# Antibody Fv mutants against a Priestia HPr domain-containing protein

The starting design was an antibody Fv that sat on a mostly helical surface of an HPr domain-containing protein from Priestia, held chiefly by its heavy-chain loops. All structures and binding changes described here were predicted by computation, and none was observed in an experiment.

Target sequence: MKHIISYKIHLPTFTLRKTLELYQLCQTIESKIYLIANGRTCEVNHLPKLVSFILTLKCRNILIVLEGKEAPSDKEQMNHFFKQQKRRCPA

Starting design: VH: EVQLVQSGAEVKKPGASVKVSCKASGYTLTHYSMHWVRQAPGQGLEWIGGINLMFLWPVYRRKFQGRVTMTADTSTSTVYMELSSLRSEDTAVYYCARELFYKGLDVWGQGTLVTVSS VL: DVQVTQSPSSLSASVGDRVTITCRSSQSLDSDFGSNSLSWYLHKPGKAPQLLIYEVSDLKSGVPDRFSGSGSGTDFTLTISSLQPEDFATYYCMQIYDDVYTFGQGTKVEIK

Computed backbone of the complex, before any changes:
């Protein structure tokens, strides 16, 4: 059974270290993960692409899409990583 | 079963070095970080540092910077902490403990007593 | 450097009592980085510390629900709703801020 879940977050300005930690977290979950912002899409499966996507973001309100059998529980793990993230991008 | 098993107790003289090992089993090592925490007699817990096990970068508490080295051998699932220029105040029980991304130090090794005496 | 102070340093209590331990940090967890967290540990002599609560209020799997955590900003609380014989121990909070982990000095809970 495959679930597709999408939700918006405000992504804080990340250092390279935090971007690597996000990648590491994404390797711990089973869902396919897509980051979408400003007409661009990044599947989180290739570290250089993720680094490039994160470091070149202009507006840090992004859409996260999770696709997989475990998407609901995987969203919870993503939420723990982003917990207390400051939401700053003009609506 | 997730386990962290540490090397045995050590007695050292001031100025020497000690290298404590922590062997992990029962989980995917590279998804976690490994941290070292000590407790000197009559004292509380003190974090020494940690190492990311996917990218192998360490972070050390400032007071240990220059005296501590944390490394890992992923082929044996073993993490190491080496503390140099030992002093009597380094006498403590040293623990390894793992963490998944800010979810706390959830599994701990049994502890390794390091005694530094003349 | 972050300072983390627990109070009280020790307390005496009886089985069945409600126990409250506080943890105050010099650095707010409501910072812009959001990755900072506060956790609580139980430590008995001769044993490894045990995680009770992470991210302020989330119970570790297998920890009894008599344990609860709350707080925000710089002030955090561990509550044991009805103290049991196995709960006599030293309790530590720990803050993670900017990749640095800082324990409080500990609170010893002793039998009255």
């Amino acid at each position: 059974m495959k679930h597709i879940i999408s939700y918006k977050i405000h992504l804080p300005t990340f250092t390279l270290r935090k971007t690597l930690e996000l990648y590491q977290l994404c390797q711990t979950i089973e869902s396919k993960i897509y980051l979408i912002a400003n007409g661009r899409t990044c599947e989180v499966n290739h570290l250089p692409k993720l680094v490039s996507f994160i470091l070149t973001l202009k507006c840090r309100n992004i859409l996260i899409v999770l696709e997989g059998k475990e998407a609901p529980s995987d969203k919870e793990q993503m939420n723990h990583f982003f917990k207390q993230q400051k939401r700053r991008c003009p609506a | 079963e997730v386990q962290l098993v540490q090397s045995g107790a050590e007695v050292k003289k001031p100025g020497a070095s000690v290298k404590v090992s922590c062997k992990a089993s029962g989980y995917t090592l590279t998804h976690y970080s490994m941290h070292w925490v000590r407790q000197a007699p009559g004292q509380g817990l003190e974090w020494i540092g940690g190492i990311n096990l996917m990218f192998l970068w360490p972070v050390y508490r400032r007071k240990f910077q220059g005296r501590v080295t944390m490394t890992a051998d992923t082929s044996t699932s073993t993490v190491y902490m080496e503390l140099s220029s030992l002093r009597s105040e380094d006498t403590a029980v040293y623990y390894c403990a793992r963490e998944l991304f800010y979810k706390g130090l959830d599994v701990w090794g049994q502890g390794t007593l390091v005694t530094v005496s003349s | 450097d972050v300072q983390v102070t627990q109070s009280p340093s020790s307390l005496s209590a009886s089985v069945g009592d409600r126990v409250t331990i506080t943890c105050r940090s010099s650095q707010s967890l409501d910072s812009d980085f959001g990755s900072n967290s506060l956790s609580w540990y139980l430590h008995k002599p001769g044993k490894a510390p045990q995680l009770l609560i992470y991210e302020v209020s989330d119970l570790k799997s297998g920890v009894p629900d008599r344990f609860s955590g709350s707080g925000s900003g710089t002030d955090f609380t561990l509550t044991i709703s009805s103290l049991q014989p196995e709960d006599f121990a030293t309790y530590y909070c720990m803050q993670i801020y900017d990749d640095v982990y800082t324990f409080g000095q500990g609170t010893k809970v002793e039998i009255k």

Residues are numbered sequentially along each chain, without an antibody numbering scheme.

Heavy Asn52 and the backbone of heavy Thr30 hydrogen-bonded to target Gln24, and heavy His31 rested on target Thr28. In CDR-H2, Met54, Phe55 and Trp57 together covered target Arg17, Leu20, Tyr23, Gln24, Gln27 and Leu47. In CDR-H3, Phe101 lay against target Glu21, Gln24, Leu25 and Phe81, Tyr102 hydrogen-bonded to target Lys18 and Glu21, and Lys103 leaned on target His80.

The light-chain contacts were mostly polar. Light Ser35 and Glu55 hydrogen-bonded to target Lys18 and His80, respectively. Light Asp58 formed a salt bridge with target Lys83, and light Asp99 formed one with target Arg17 while lying near the like charge of target Glu21.

Each mutant was made from and compared with the baseline, meaning the best design up to that point.

## Light Ser31 to Glu

The predicted verdict on light Ser31 to Glu was neutral. This CDR-L1 serine had no steady contact with the target, and the longer glutamate only grazed target Gln84. The added charge found no lasting partner, and the baseline kept serine.

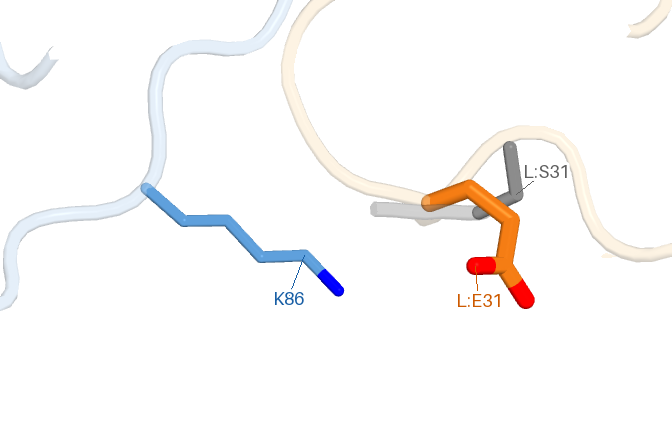
Light Ser31 to Glu near target Lys86, with the old side chain in gray, the new one in orange and the target residue in blue. The close-ups each come from a single predicted structure, whose polar contacts are dashed; only those that persist from model to model count as bonds in the text.

## Heavy Trp57 to Phe

Following mutation of heavy Trp57 to Phe, the complex showed essentially unchanged predicted binding. Phenylalanine lay against target Arg17 and Leu20 as tryptophan had, suggesting that a smaller aromatic ring could do the same job. Elsewhere, CDR-L1 gained contacts with target Pro12, Phe81 and Lys83, while heavy Met54 lost touch with target Tyr23. Tryptophan stayed.

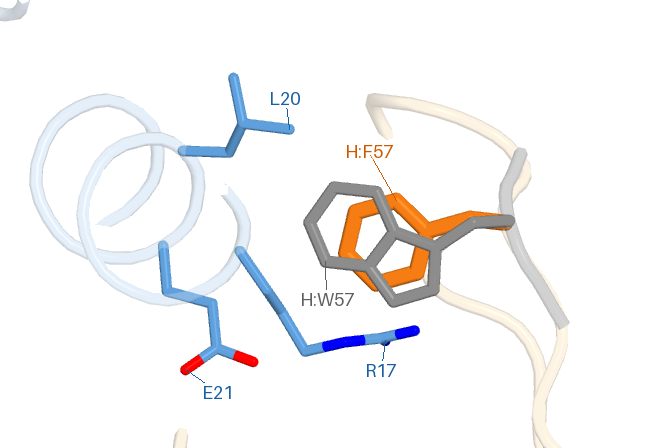
Heavy Trp57 to Phe beside target Arg17, Leu20 and Glu21.

## Heavy Leu100 to Tyr

With heavy Leu100 changed to Tyr, the Fv was predicted to be a superior binder. Leucine in this CDR-H3 position had only brushed target Thr28 and Gln77. Tyrosine both pressed against Thr28 and hydrogen-bonded to it, and heavy Lys103 gained a hydrogen bond to target Gln77. A long ring tipped with a hydroxyl probably suited threonine, which offers both a methyl group and a hydroxyl. The mutant became the baseline.

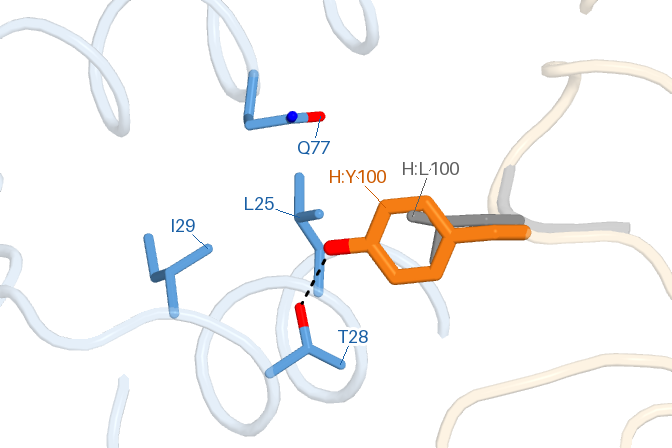
Heavy Leu100 to Tyr among target Leu25, Thr28, Ile29 and Gln77.

## Heavy Tyr100 to Ala

Taken alone, heavy Tyr100 to Ala gave a mutant expected to bind less tightly than the baseline. Alanine lost both the packing and the hydrogen bond at target Thr28, and the bond from heavy Lys103 to target Gln77 went too. A methyl group was apparently too short to reach the helix, and tyrosine was retained.

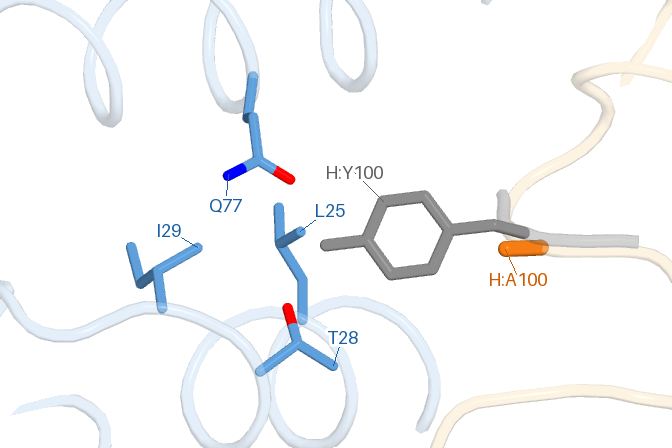
Heavy Tyr100 to Ala with target Leu25, Thr28, Ile29 and Gln77.

## Light Asp32 to Glu

For light Asp32 to Glu, the computed verdict was neutral. Either acid formed a salt bridge with target Arg87, which may explain the tie. The side chain's packing shifted from target Arg87 to Pro12, and light Gly34 gained a backbone-to-backbone hydrogen bond with target Phe81. The mutation was not carried forward.

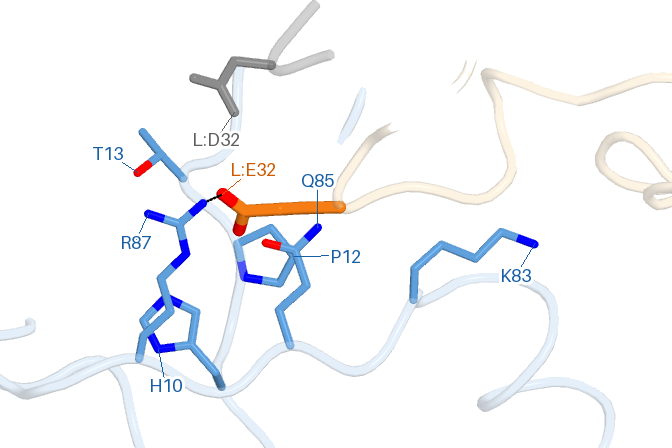
Light Asp32 to Glu, with the old binder laid onto the new pose, near target residues including Pro12, Lys83 and Arg87.

## Heavy Pro58 to Thr

After heavy Pro58 was changed to Thr, the complex showed improved binding in the model. Neither residue made steady contact with the target, so direct contacts did not explain the gain. Replacing a rigid proline may have let CDR-H2 settle differently. Farther away, light Asp32 met target Pro12 and light Phe33 met target Phe81 and Phe82, while target Lys18 lost its hydrogen bond to heavy Tyr102 and a salt bridge to light Asp99. Heavy Thr58 joined Tyr100 in the baseline.

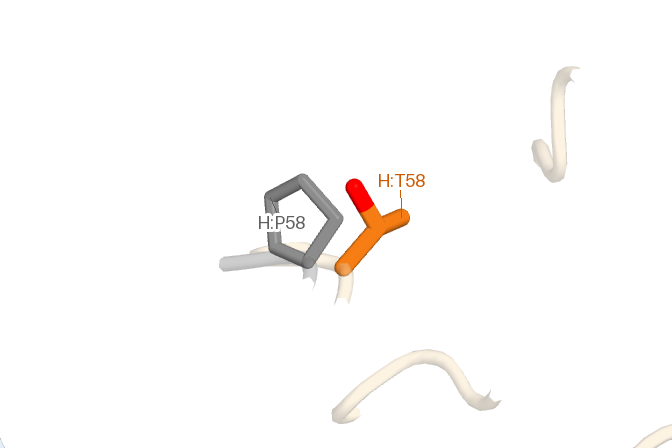
Heavy Pro58 to Thr, with no target residue close enough to be drawn.

## Heavy Leu53 to Thr

With heavy Leu53 to Thr installed, the Fv was modelled as a better binder. Leucine had made no steady contact, and threonine only skimmed target Gln24. Heavy Tyr100 gained packing against target Leu25, while light Endash-free contacts changed little apart from light Glu55 losing its packing against target His80. A small polar residue may have helped the neighbouring loops seat, though its own slight contact explained little. The baseline now carried heavy Thr53, Thr58 and Tyr100.

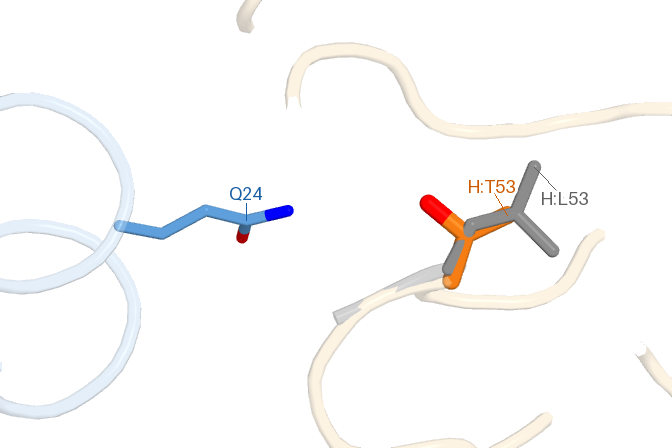
Heavy Leu53 to Thr next to target Gln24.

## Heavy Trp57 to Val

On its own, heavy Trp57 to Val was predicted to make binding far weaker than in the baseline. Tryptophan had spread across target Arg17, Leu20 and Glu21, whereas valine scarcely reached Arg17. Light Ser35 also lost its hydrogen bond to target Lys18. Since phenylalanine had been tolerated, this patch seemed to need a broad, flat side chain, and hydrophobicity alone was not enough. Valine was dropped.

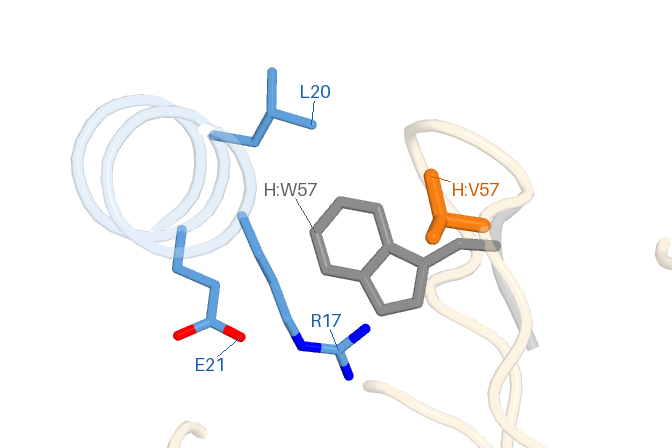
Heavy Trp57 to Val facing target Arg17, Leu20 and Glu21.

## Light Ser35 to Leu

Light Ser35 to Leu received a neutral verdict in the prediction. Lacking a hydroxyl, leucine gave up the hydrogen bond to target Lys18 and made no steady contact of its own. Light Asp99 gained a salt bridge to that lysine, perhaps compensating, while light Glu55 lost one to target Lys83. The baseline was unchanged.

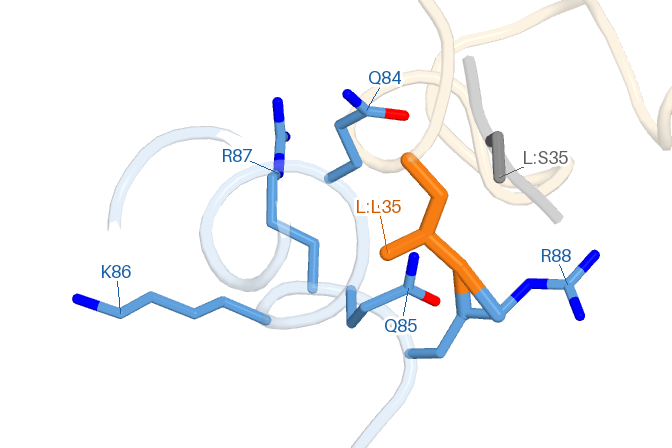
Light Ser35 to Leu, with the old binder laid onto the new pose, alongside target Gln84 through Arg88.

## Heavy Phe101 to Tyr

Following mutation of heavy Phe101 to Tyr, the complex showed impaired predicted binding. Phenylalanine had nestled among target Glu21, Gln24, Leu25 and Thr28. Tyrosine kept Gln24 and Leu25 and reached target Phe81, but left Glu21 and Thr28. Heavy Met54 and Tyr102 also lost packing, and new light-chain contacts with target His80 and Arg87 did not make up the difference. The extra hydroxyl probably shifted the ring in a snug site, and phenylalanine was kept.

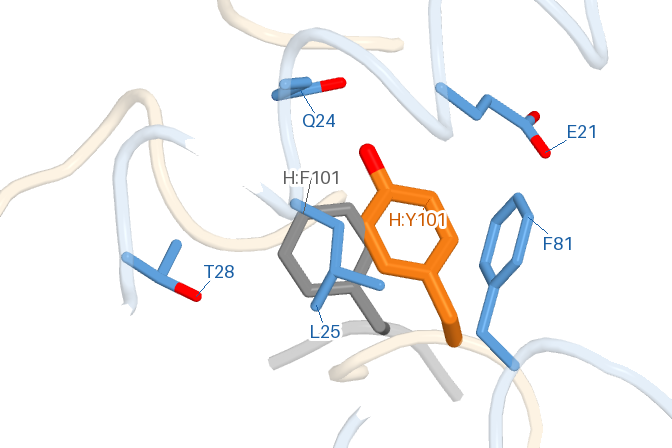
Heavy Phe101 to Tyr among target Glu21, Gln24, Leu25, Thr28 and Phe81.

## Heavy Phe101 to Leu

With heavy Phe101 changed to Leu, the Fv was computed to be an inferior binder. Of the ring's partners, leucine held only target Leu25, and heavy Tyr100 lost its own contact with that residue. Although nonpolar, leucine seemed to lack the size and flat shape to fill the site. It was not adopted.

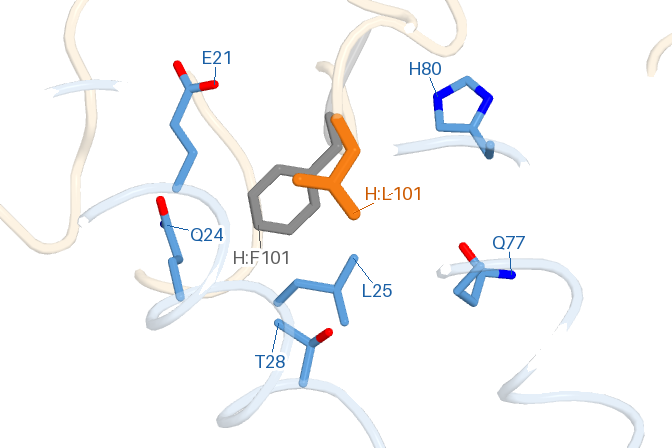
Heavy Phe101 to Leu with target Glu21, Gln24, Leu25, Thr28, Gln77 and His80.

## Heavy Trp57 to Phe, revisited

Made alone on the updated baseline, heavy Trp57 to Phe gave a mutant expected to bind about as tightly. This time the smaller ring kept target Arg17 but lost Leu20 and Glu21, and light Ser35 lost its bond to target Lys18. Gains elsewhere may have offset this: heavy Phe101 met target Phe81, light Glu55 met target His80, and light Ser37 hydrogen-bonded to target Gln84. Tryptophan again stayed.

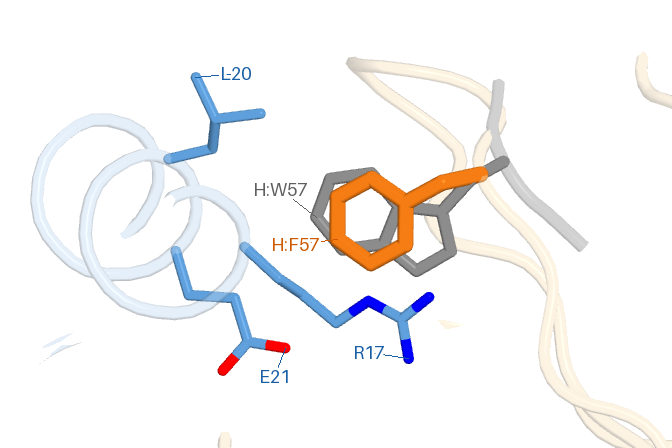
Heavy Trp57 to Phe against target Arg17, Leu20 and Glu21.

## Heavy Tyr100 to Asn

The predicted verdict on heavy Tyr100 to Asn was a loss. Tyrosine had covered target Leu25 and Thr28 and hydrogen-bonded to the latter, but asparagine made no steady contact. Heavy Phe101 also lost target Thr28, although light Asp99 gained a salt bridge to target Lys18. A polar group was apparently of little use without the ring's reach, and tyrosine remained.

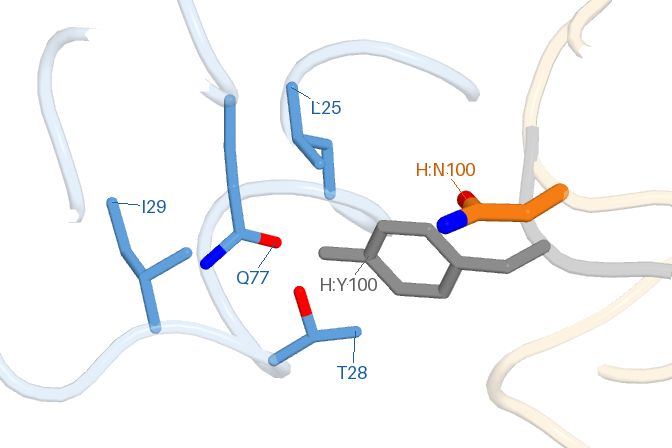
Heavy Tyr100 to Asn near target Leu25, Thr28, Ile29 and Gln77.

## Light Phe33 to Ser

After light Phe33 was changed to Ser, modelled binding stayed about the same. Neither residue held a steady contact in this baseline, which probably made the ring dispensable. Heavy Phe101, light Asp32 and light Glu55 gained contacts with target Phe81, Arg87 and His80, respectively, without clear benefit. The mutation was set aside.

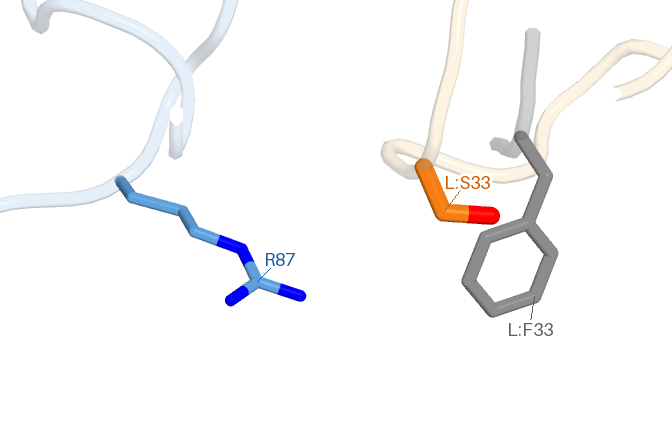
Light Phe33 to Ser near target Arg87.

## Heavy Asn52 to Tyr

With heavy Asn52 to Tyr installed, the Fv was predicted to be a far poorer binder. Asparagine had hydrogen-bonded to target Gln24. The mutant could not be placed reliably on the target, so its contacts were unknown. One possibility was that the bulky ring both broke that bond and crowded the middle of the interface. Asparagine was retained.

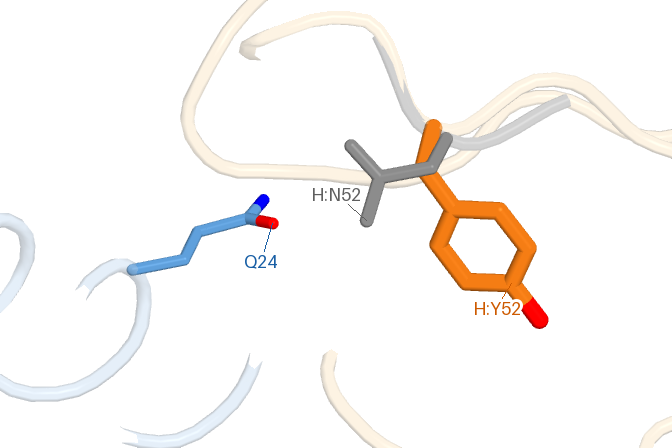
Heavy Asn52 to Tyr beside target Gln24.

## Heavy Lys103 to Asn

Taken alone, heavy Lys103 to Asn was expected to leave binding about as tight as in the baseline. Lysine had hydrogen-bonded to target Gln77 and lain along target His80, and the shorter asparagine only brushed them. These contacts therefore seemed to add little, suggesting that the earlier gain from heavy Tyr100 owed more to its own contacts. The baseline kept lysine.

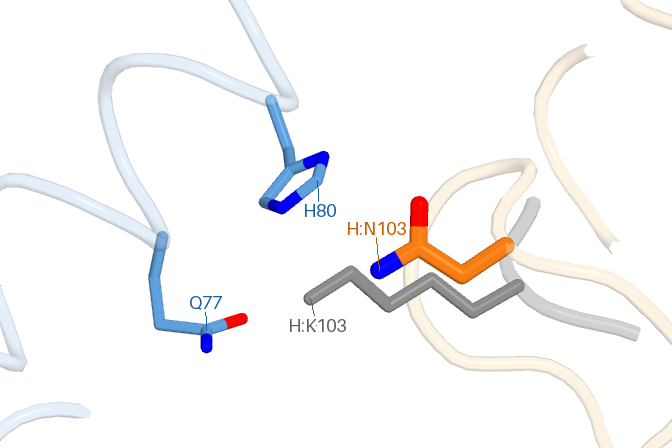
Heavy Lys103 to Asn with target Gln77 and His80.

## Heavy Phe101 to Arg

For heavy Phe101 to Arg, the computed verdict was a large loss. Arginine hydrogen-bonded to target Gln77 but abandoned the ring's packing against target Glu21, Gln24, Leu25 and Thr28. Heavy Tyr100 lost target Leu25, and the hydrogen bonds from heavy Tyr102 to target Glu21 and from light Ser35 to target Lys18 disappeared. A flexible, charged side chain probably suited this partly nonpolar site poorly. The baseline stood.

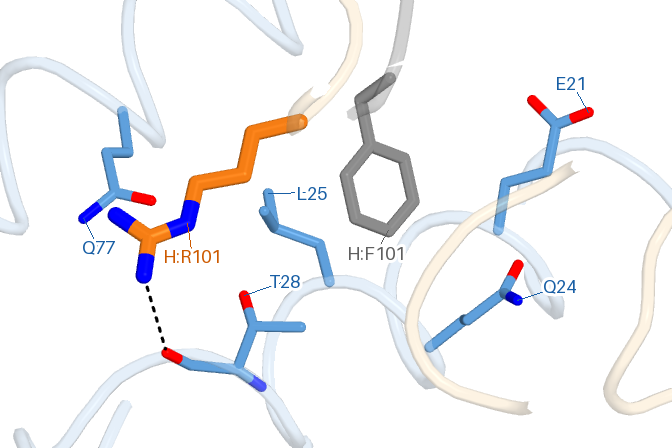
Heavy Phe101 to Arg among target Glu21, Gln24, Leu25, Thr28 and Gln77.

## Light Phe33 to Gln

Following mutation of light Phe33 to Gln, the complex showed much the same predicted binding. Phenylalanine had no steady contact, glutamine just grazed target Arg88, and light Asp32 came to rest against that arginine. As with serine, the position appeared peripheral, and the mutation was not kept.

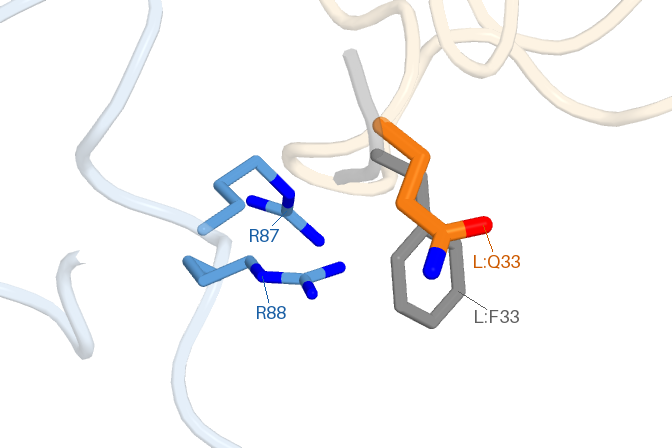
Light Phe33 to Gln near target Arg87 and Arg88.

## The resulting design

The best design overall combined heavy Leu53 to Thr, Pro58 to Thr and Leu100 to Tyr with an unchanged light chain. It was predicted to bind far better than the start, with moderate confidence in the modelled interface.

Final design: VH: EVQLVQSGAEVKKPGASVKVSCKASGYTLTHYSMHWVRQAPGQGLEWIGGINTMFLWTVYRRKFQGRVTMTADTSTSTVYMELSSLRSEDTAVYYCAREYFYKGLDVWGQGTLVTVSS VL: DVQVTQSPSSLSASVGDRVTITCRSSQSLDSDFGSNSLSWYLHKPGKAPQLLIYEVSDLKSGVPDRFSGSGSGTDFTLTISSLQPEDFATYYCMQIYDDVYTFGQGTKVEIK

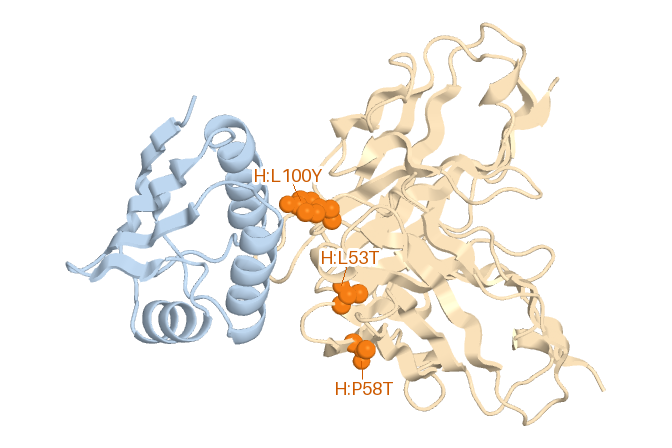
The whole final complex, with the target in pale blue, the binder in pale orange and the side chains that differ from the start as orange spheres.

## What this target wanted from a binder

The predictions favored aromatic heavy-chain residues laid along the target's helical stretch from Arg17 to Thr28. At heavy 101, phenylalanine did best against target Glu21, Gln24, Leu25 and Thr28, ahead of tyrosine and leucine and far ahead of arginine. At heavy 100, tyrosine combined reach with a hydrogen bond to target Thr28 and outranked leucine, alanine and asparagine. Heavy 57 accepted either tryptophan or phenylalanine over target Arg17.

Around target Gln24, the predictions favored compact polar residues, namely asparagine at heavy 52 and threonine at heavy 53. They also preferred threonine to proline at heavy 58, probably for an indirect reason. Heavy Thr30, His31, Met54, Phe55 and Tyr102 contacted the target but were never varied, so their preferences remained untested.

The mutations tried at heavy 103 and in CDR-L1 made little predicted difference, even when hydrogen bonds came and went. The changes most strongly disfavored were a bulky ring at heavy 52, a small branched side chain at heavy 57 and a positive charge in place of the ring at heavy 101.